Researcher: The target is a response regulatory domain-containing protein from Alphaproteobacteria, and the binder is a nanobody.

Target sequence: MAPSVSPLRIFYLEDNPLIVFHIEAMIEDLGYVFAGSASSFADLVGRIETIEVDGVLVDIDLADGRTGPAAAKWLRQRGIPSIFVTGQEAIAAEYPETALATIGKPVSESELAEKLELFRLTSSTSKTI

Starting nanobody, numbered sequentially along the chain: QVQLQESGGGLVQAGGSLRLSCATSTHLSDLWLVAWFRQAPGKEREFVAVLSWVDDSTDYANSVKNRFTISRDNAKNTVYLQMNSLKPEDTAVYYCAAELEDRYYNGGRSKTNWGQGTQVTVSS

Folding the sequences together gives this model.
């Protein structure tokens, strides 16, 4: 009766290590695979060809500046969906077509669980086309 | 701008228990996360346990699950780490860390607030 679907692999762009450890634990407790993290958009660009991910959680401000929106756009162009995780929802709202959704900080397990399912729906849809 | 003060460290025999305390300078309702990290000599600081104020969830590193418990006492503005069944491998400086709720974000990054640490030594 367990589902046969492979767990989705979730990567996290965030430069605050306490938040990274917390979100990693929540992702794994929810049955997803934590695919890793990076603290900057530049670091993600250098690593993208060596990682396989189904979705990326993206903070708006990173170690190399407010590069989260650019990272989300770059990921979208490569067919990789993203969700913003931010304390500034008004800033995320300036990029309405870039990510699938926004999760406000502080992050709750219930909101994370709800939003991570969007990666599953998007992955299924992409494969049928 | 949160001040964190750890206490309760010391020398203990393997199999023993200690309770660490982290007193905060702010009311706990202003916190998003409070966590314990530890750093053994020559190693990187590693995650131990975290408590979320948003949903009262707790999470633990695999190496300490079922032995350590993180909890809080709102009346004392204090977070605890109860450490049972201690092993020599648990020897480290233990740090309390806190992340505040960020009610407003103006392009800056929130900063994790760290305590000075308390030494735990577990002898065989």
């Amino acid at each position: 009766m367990a589902p046969s679907v492979s767990p989705l692999r979730i990567f996290y762009l965030e430069d605050n290590p306490l938040i990274v450890f917390h979100i990693e634990a929540m992702i794994e407790d929810l049955g997803y695979v934590f695919a890793g993290s990076a603290s900057s958009f530049a670091d993600l660009v250098g690593r993208i060809e060596t990682i396989e991910v189904d979705g990326v959680l993206v903070d708006i401000d990173l170690a190399d500046g407010r590069t989260g929106p650019a990272a989300a756009k770059w990921l979208r162009q490569r067919g990789i969906p993203s969700i913003f995780v931010t304390g500034q929802e008004a800033i995320a709202a300036e990029y309405p077509e870039t990510a699938l959704a926004t999760i406000g900080k502080p992050v709750s397990e219930s909101e994370l669980a709800e939003k991570l399912e969007l990666f599953r729906l998007t992955s299924s849809t992409s494969k049928t086309i | 701008q949160v001040q964190l003060q750890e206490s309760g460290g010391g020398l203990v025999q393997a199999g023993g228990s200690l309770r660490l305390s982290c007193a905060t300078s702010t009311h706990l309702s202003d916190l998003w996360l409070v966590a314990w990290f530890r750093q053994a000599p020559g190693k990187e600081r590693e995650f131990v346990a975290v408590l979320s104020w948003v949903d009262d969830s707790t999470d633990y590193a695999n190496s300490v699950k079922n032995r350590f418990t993180i909890s809080r006492d709102n009346a004392k503005n204090t977070v605890y780490l109860q450490m049972n069944s201690l092993k020599p491998e648990d020897t480290a400086v233990y740090y309390c860390a806190a992340e505040l709720e960020d009610r407003y974000y103006n392009g800056g990054r929130s900063k994790t607030n760290w305590g000075q640490g308390t030494q735990v030594t577990v002898s065989s």

How does it sit?

Modeller: All structures and binding outcomes here come from computation, not measurement. The binder's CDR1 residues Trp32 and Leu33 and framework residues Phe37 and Phe47 cover a largely hydrophobic patch around target Leu18, Ile19, Phe21 and Pro106. CDR2 lies near target Asp29 and Glu109, while CDR3 reaches target Asp15 and Asn16.

Researcher: The first candidate carries S57R, A97T and G107R. Binder Ser57 grazes target His22, Ala97 target Leu18, and Gly107 target Asp61 and Arg66. What happens?

Modeller: It far outperforms the start in silico and becomes the incumbent. Arg57 forms salt bridges with target Asp29 and Glu109, packs against Met26 and hydrogen-bonds to Ala25's backbone. The other mutations add no steady contact, and binder Thr112 loses its contacts. A positive charge between two carboxylates is the likeliest explanation, though it isn't isolated.

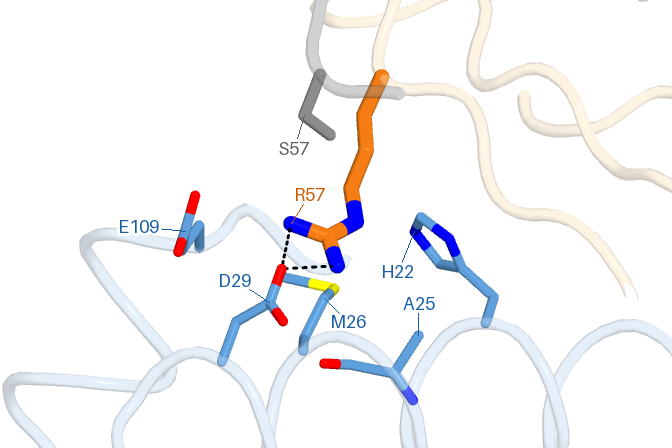
S57R near target Asp29 and Glu109, with the old side chain gray, the new one orange and target residues blue. Only one of the repeated predictions is pictured each time, with dashes for its possible hydrogen bonds; only those that persist from model to model count as bonds in the text.

Researcher: What about W32L, L33V and R103L? Binder Trp32 rests on target Ile19, His22 and Lys105 through Val107, and Leu33 on target Leu18, Ile19 and His22. Binder Arg103 hydrogen-bonds to target Lys105's backbone.

Modeller: This ranks far lower, with no reliable placement. Shrinking two hydrophobic side chains may hollow out the interface, and leucine cannot make arginine's hydrogen bond.

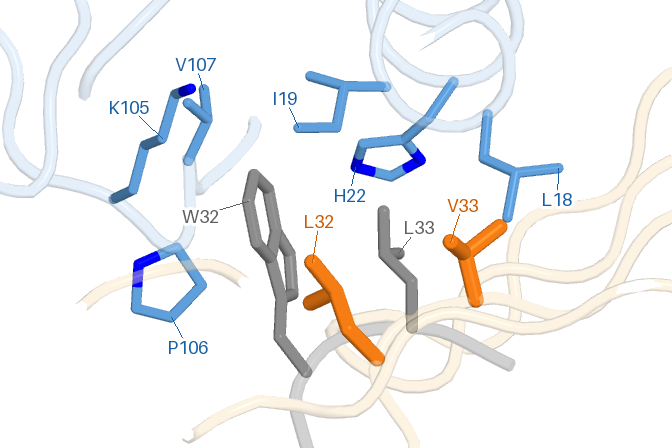
W32L and L33V near target Leu18, Ile19, His22 and Pro106.

Researcher: And R107G alone? Binder Arg107 has no lasting target contact.

Modeller: The prediction is essentially level, so the incumbent stays. Gly107's backbone hydrogen-bonds to target Gln88, and binder Arg109 meets target Asp61. Arg107 appears dispensable.

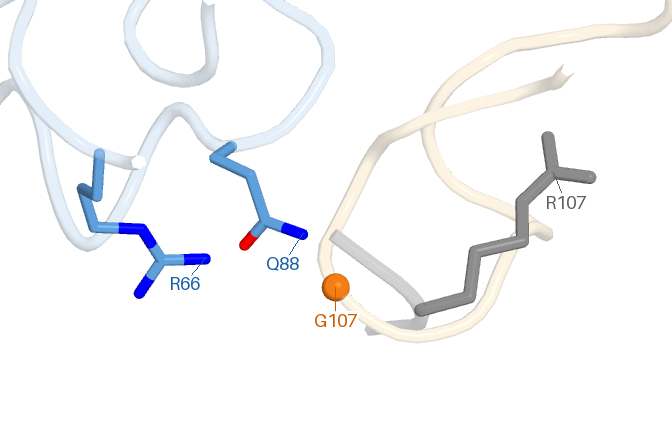
R107G near target Arg66 and Gln88.

Researcher: Take R57S, R103D and N106S. Binder Arg57 bridges target Asp29 and Glu109, Arg103 bonds to target Lys105's backbone, and Asn106 holds nothing steadily.

Modeller: The calculation strongly disfavors it and finds no dependable pose. Losing both arginines' interactions could explain that, as could a more negative binder facing an acidic target.

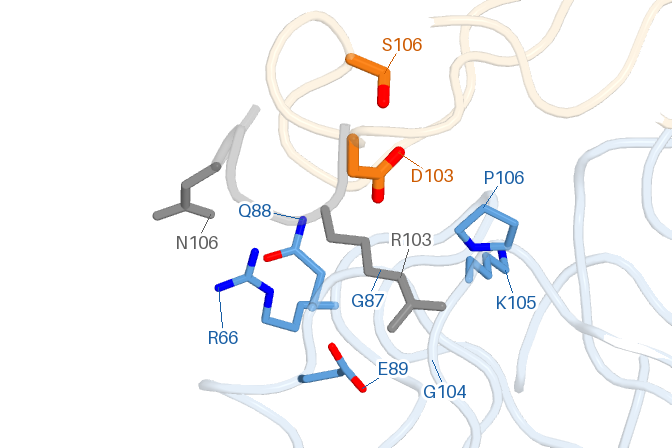
R103D and N106S laid onto the earlier pose, near target Gln88, Glu89 and Lys105.

Researcher: How do D59Q, R103Y and Y105L fare? Binder Asp59 touches target Ala25, close to the like-charged Asp29. Binder Arg103 has its backbone bond, and Tyr105 brushes target Gln88.

Modeller: They come out far behind in the prediction. Gln59 still touches target Ala25, Tyr103 lies against target Gln88, and Leu105 has no steady partner. Any relief of repulsion at 59 is apparently outweighed, perhaps by losing Arg103's hydrogen bond.

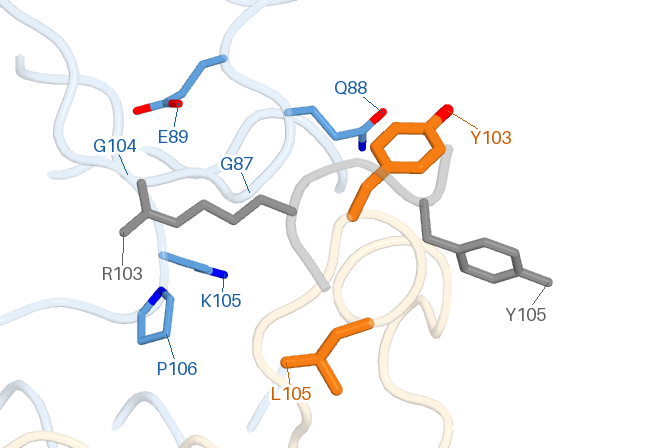
R103Y and Y105L near target Gln88 and Lys105.

Researcher: Consider L33Q, G108K and R109K. Binder Leu33 sits on target Leu18, Ile19 and His22. Binder Gly108 has no steady contact, and Arg109 skims target Asp15, Asp61 and Leu62.

Modeller: The modelled interface deteriorates sharply, leaving the pose uncertain. A polar amide probably suits that hydrophobic patch poorly, although the lysines may contribute.

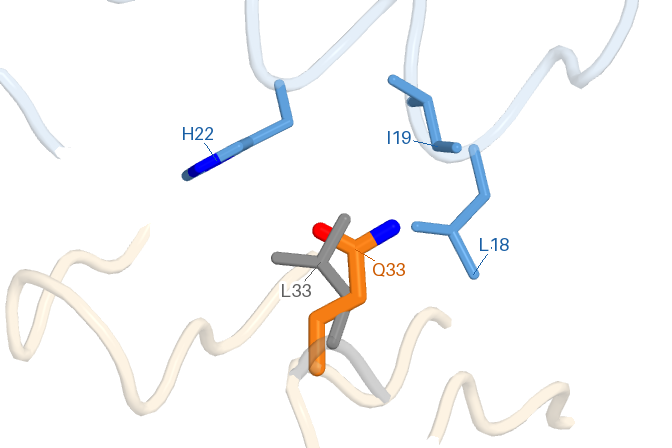
L33Q laid onto the earlier pose, near target Leu18, Ile19 and His22.

Researcher: What of R57P, T97V and R103F? Binder Arg57 holds the target's acidic pair, Thr97 grazes target Leu18, and Arg103 bonds to target Lys105's backbone.

Modeller: This candidate underperforms badly in silico and has no convincing placement. Neither replacement can reproduce arginine's polar contacts, and proline may also distort CDR2.

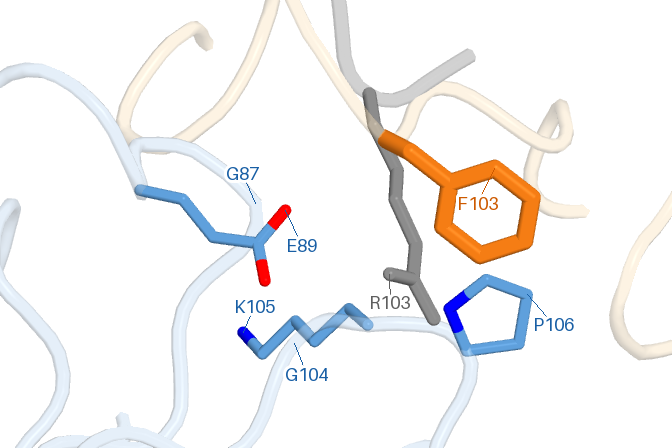
R103F laid onto the earlier pose, near target Gly87, Lys105 and Pro106.

Researcher: What does D59F do alone? Binder Asp59 lies against target Ala25, near Asp29.

Modeller: It ranks higher and becomes the incumbent. Phe59 spreads across target His22, Ala25, Met26 and Asp29, plausibly replacing charge repulsion with packing along the helix. Binder Asp55 gains contact with target Ser108 and a hydrogen bond to Glu109's backbone. Binder Arg57 keeps its salt bridges but leaves target Ala25 and Met26, and Trp32 leaves target His22.

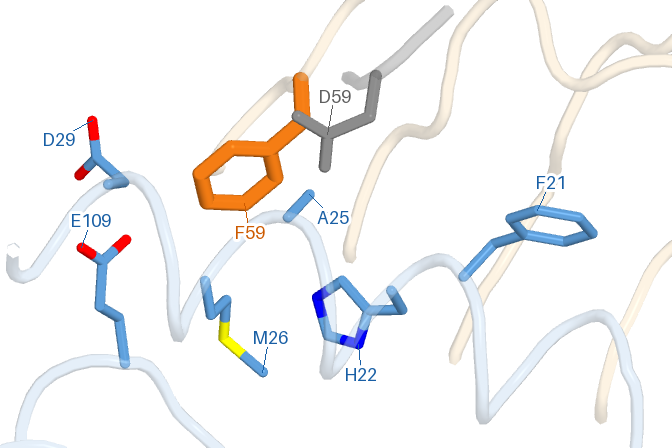
D59F near target His22, Ala25, Met26 and Asp29.

Researcher: And L33W alone, where binder leucine contacts target Leu18, Ile19 and His22?

Modeller: It falls far behind in the prediction, without a trustworthy pose. The indole is probably too large for the space.

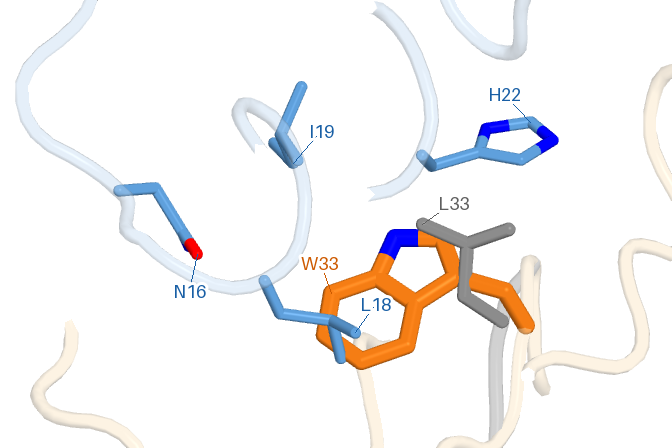
L33W laid onto the earlier pose, near target Leu18, Ile19 and His22.

Researcher: How about L33F, replacing the same leucine against those three target residues?

Modeller: It too is heavily disfavored by the calculation, with no settled pose. Hydrophobicity alone seems insufficient, and the site probably needs leucine's size and shape.

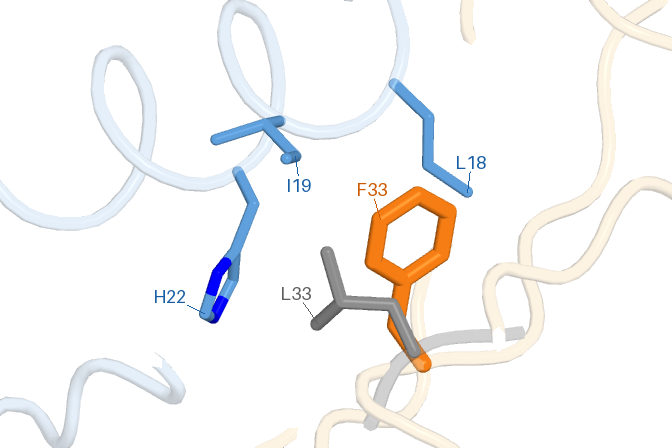
L33F laid onto the earlier pose, near target Leu18, Ile19 and His22.

Researcher: Now T97A, Y104E and R107G. Binder Thr97 brushes target Leu18, Tyr104 brushes target Gln88, and Arg107 has no steady partner.

Modeller: The modelled interface improves, making this the incumbent. Ala97 grazes target Leu18, Glu104 grazes target Gly87, and Gly107 holds nothing steadily. Binder Thr112 packs against target Leu18 again. These small shifts don't clearly explain the gain or single out one mutation.

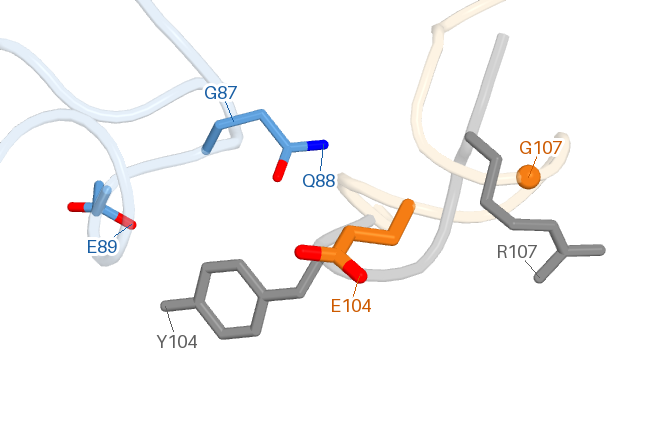
R107G and Y104E near target Gly87, Gln88 and Glu89.

Researcher: What about D55G, R57S and R103D? Binder Asp55 contacts target Ser108 and Glu109's backbone, and Arg57 bridges target Asp29 and Glu109. Binder Arg103 now only skims target Gly87, Lys105 and Pro106.

Modeller: It ranks much lower. None of the replacements keeps a steady contact, so losing CDR2's polar anchors is a likely cause.

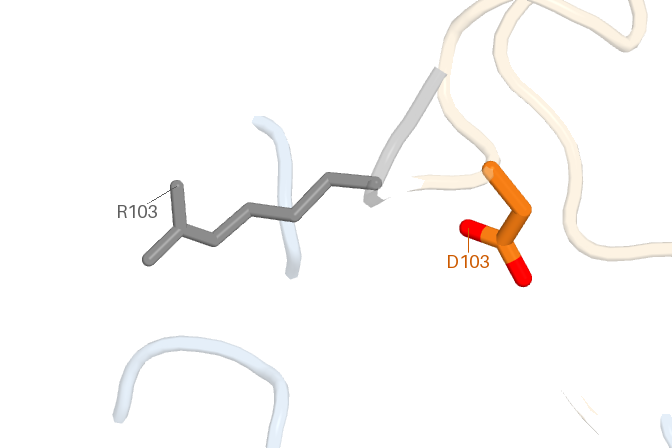
R103D, with the old binder laid onto the new pose and no target residue close enough to draw.

Researcher: And V54F, D55N and R103D? Binder Val54 rests on target Pro106 and Ser108, Asp55 on target Ser108 and Glu109's backbone, and Arg103 lightly on target Gly87, Lys105 and Pro106.

Modeller: It underperforms by a wide margin in silico. Yet Phe54 adds target Val107, Asn55 bonds to the backbones of target Val107 and Glu109, and binder Trp32 and Ser52 engage target His22. Asp103 has no steady contact. The contacts don't explain the drop, though charge reversal at 103 may matter.

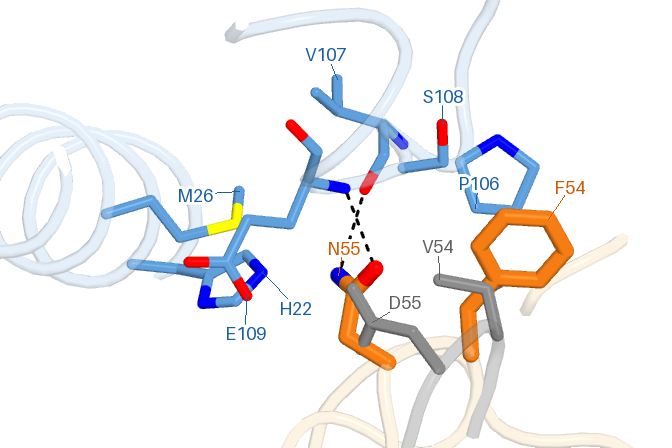
D55N and V54F near target Pro106, Val107, Ser108 and Glu109.

Researcher: Take L33E, S52N and R103Y. Binder Leu33 contacts target Leu18 and His22, Ser52 grazes target His22, and Arg103 skims the target loop around Lys105.

Modeller: The calculation strongly disfavors this candidate and cannot place it reliably. Burying a carboxylate beside target Leu18 would be costly, but the other mutations cloud the cause.

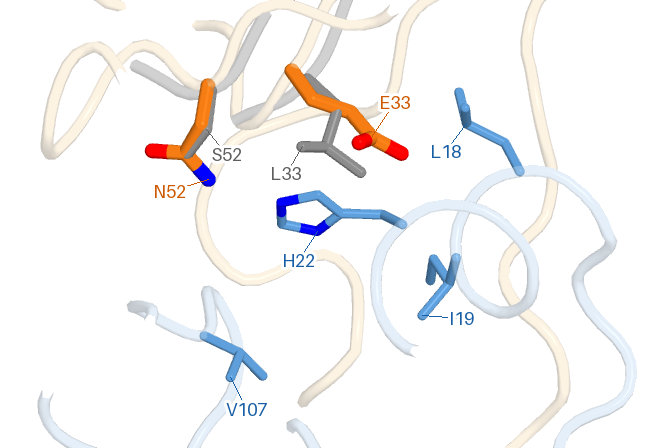
L33E and S52N laid onto the earlier pose, near target Leu18 and His22.

Researcher: How do D55G, F59Y and E104G compare? Binder Asp55 holds target Ser108 and Glu109's backbone, Phe59 covers the target helix from His22 to Asp29, and Glu104 brushes target Gly87.

Modeller: They come out far behind in the prediction. Tyr59 keeps the ring's packing and adds a hydrogen bond to target Glu109, while binder Trp32 regains target His22. Neither glycine holds a contact. Lost anchoring or floppier loops may be responsible, so tyrosine itself remains unjudged.

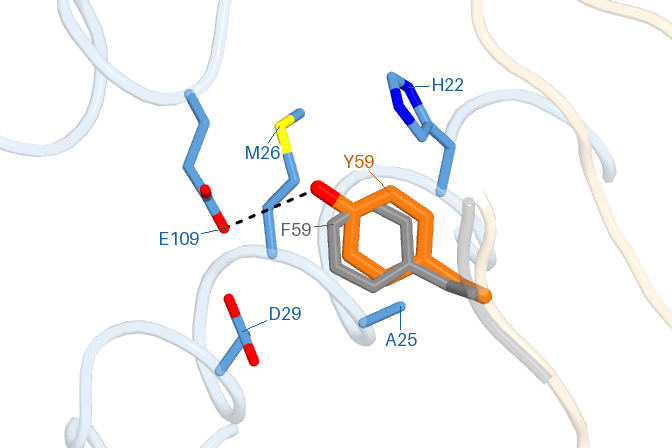
F59Y near target His22, Met26, Asp29 and Glu109.

Researcher: What happens with D55G, R57S and F59D? Binder Asp55 bonds to target Glu109's backbone, Arg57 pairs with target Asp29 and Glu109, and Phe59 lies along the target helix.

Modeller: The modelled interface deteriorates greatly. Gly55 has no steady contact, Ser57 only grazes target His22, and Asp59 only grazes target Ala25. Binder Trp32 regains target His22, but Arg109 loses its salt bridge to target Asp15. Most of CDR2's grip is gone, which probably explains the result.

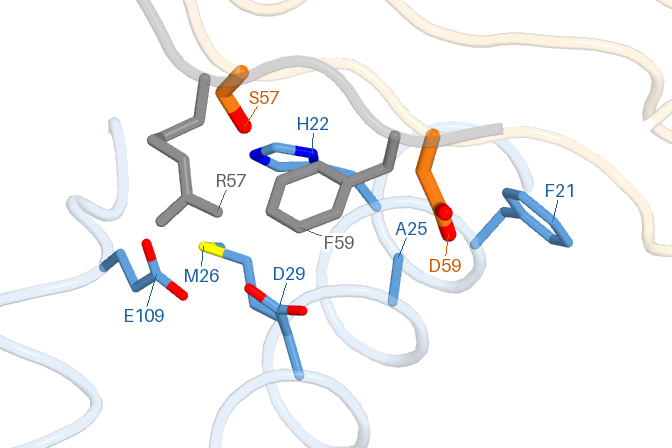
F59D and R57S near target His22, Ala25, Asp29 and Glu109.

Researcher: And W32F, L33N and E104H? Binder Trp32 spans target Ile19 and Lys105 through Val107, Leu33 meets target Leu18 and His22, and Glu104 grazes target Gly87.

Modeller: This ranks far lower, with no credible pose. A smaller ring and a polar neighbor plausibly weaken CDR1's packing, though neither is isolated.

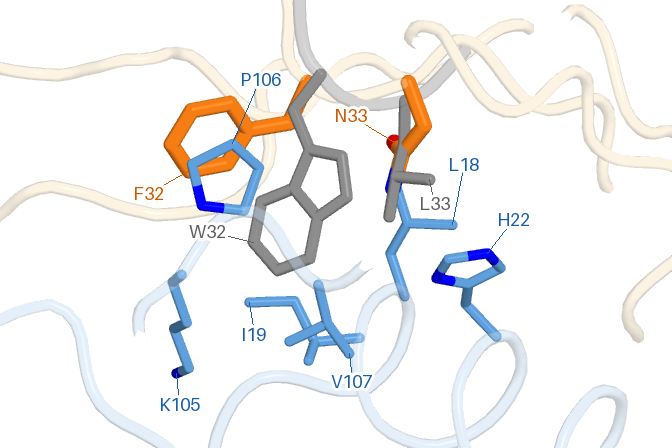
W32F and L33N laid onto the earlier pose, near target Leu18, Ile19, His22 and Pro106.

Researcher: Which design is best overall?

Modeller: The incumbent from T97A, Y104E and R107G. With 97 and 107 restored, it differs from the start by S57R, D59F and Y104E. It far outperforms the start in silico, and its interface is confidently predicted.

Final sequence: QVQLQESGGGLVQAGGSLRLSCATSTHLSDLWLVAWFRQAPGKEREFVAVLSWVDDRTFYANSVKNRFTISRDNAKNTVYLQMNSLKPEDTAVYYCAAELEDREYNGGRSKTNWGQGTQVTVSS

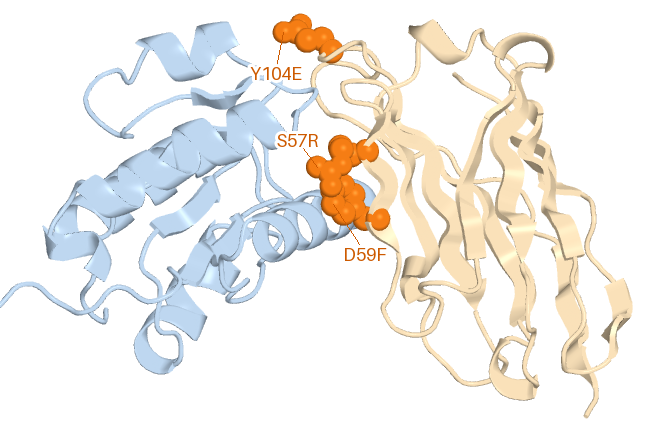
The final complex, with the target pale blue, the binder pale orange and side chains that differ from the start as orange spheres.

Researcher: What does this target want from a binder?

Modeller: The predictions favor hydrophobic cover over target Leu18, Ile19, Phe21 and Pro106, supplied by binder Trp32, Leu33, Phe37, Phe47 and Val54. Position 33 appears to need leucine's fit: aromatics lose on their own, and smaller or polar residues lose in combinations.

In CDR2, they favor Arg57 between target Asp29 and Glu109, an aromatic Phe59 on the helix, and Asp55 against target Glu109's backbone. In CDR3, binder Glu99, Ser110 and Thr112 hydrogen-bond to target Asn16, and Arg109 pairs with target Asp15. Every candidate replacing binder Arg103 ranks far lower, though that change is never isolated.

The calculations argue against an acid at 59, resizing or adding polarity to the CDR1 core, and stripping CDR2's polar anchors. Extra contacts alone don't guarantee better predicted binding.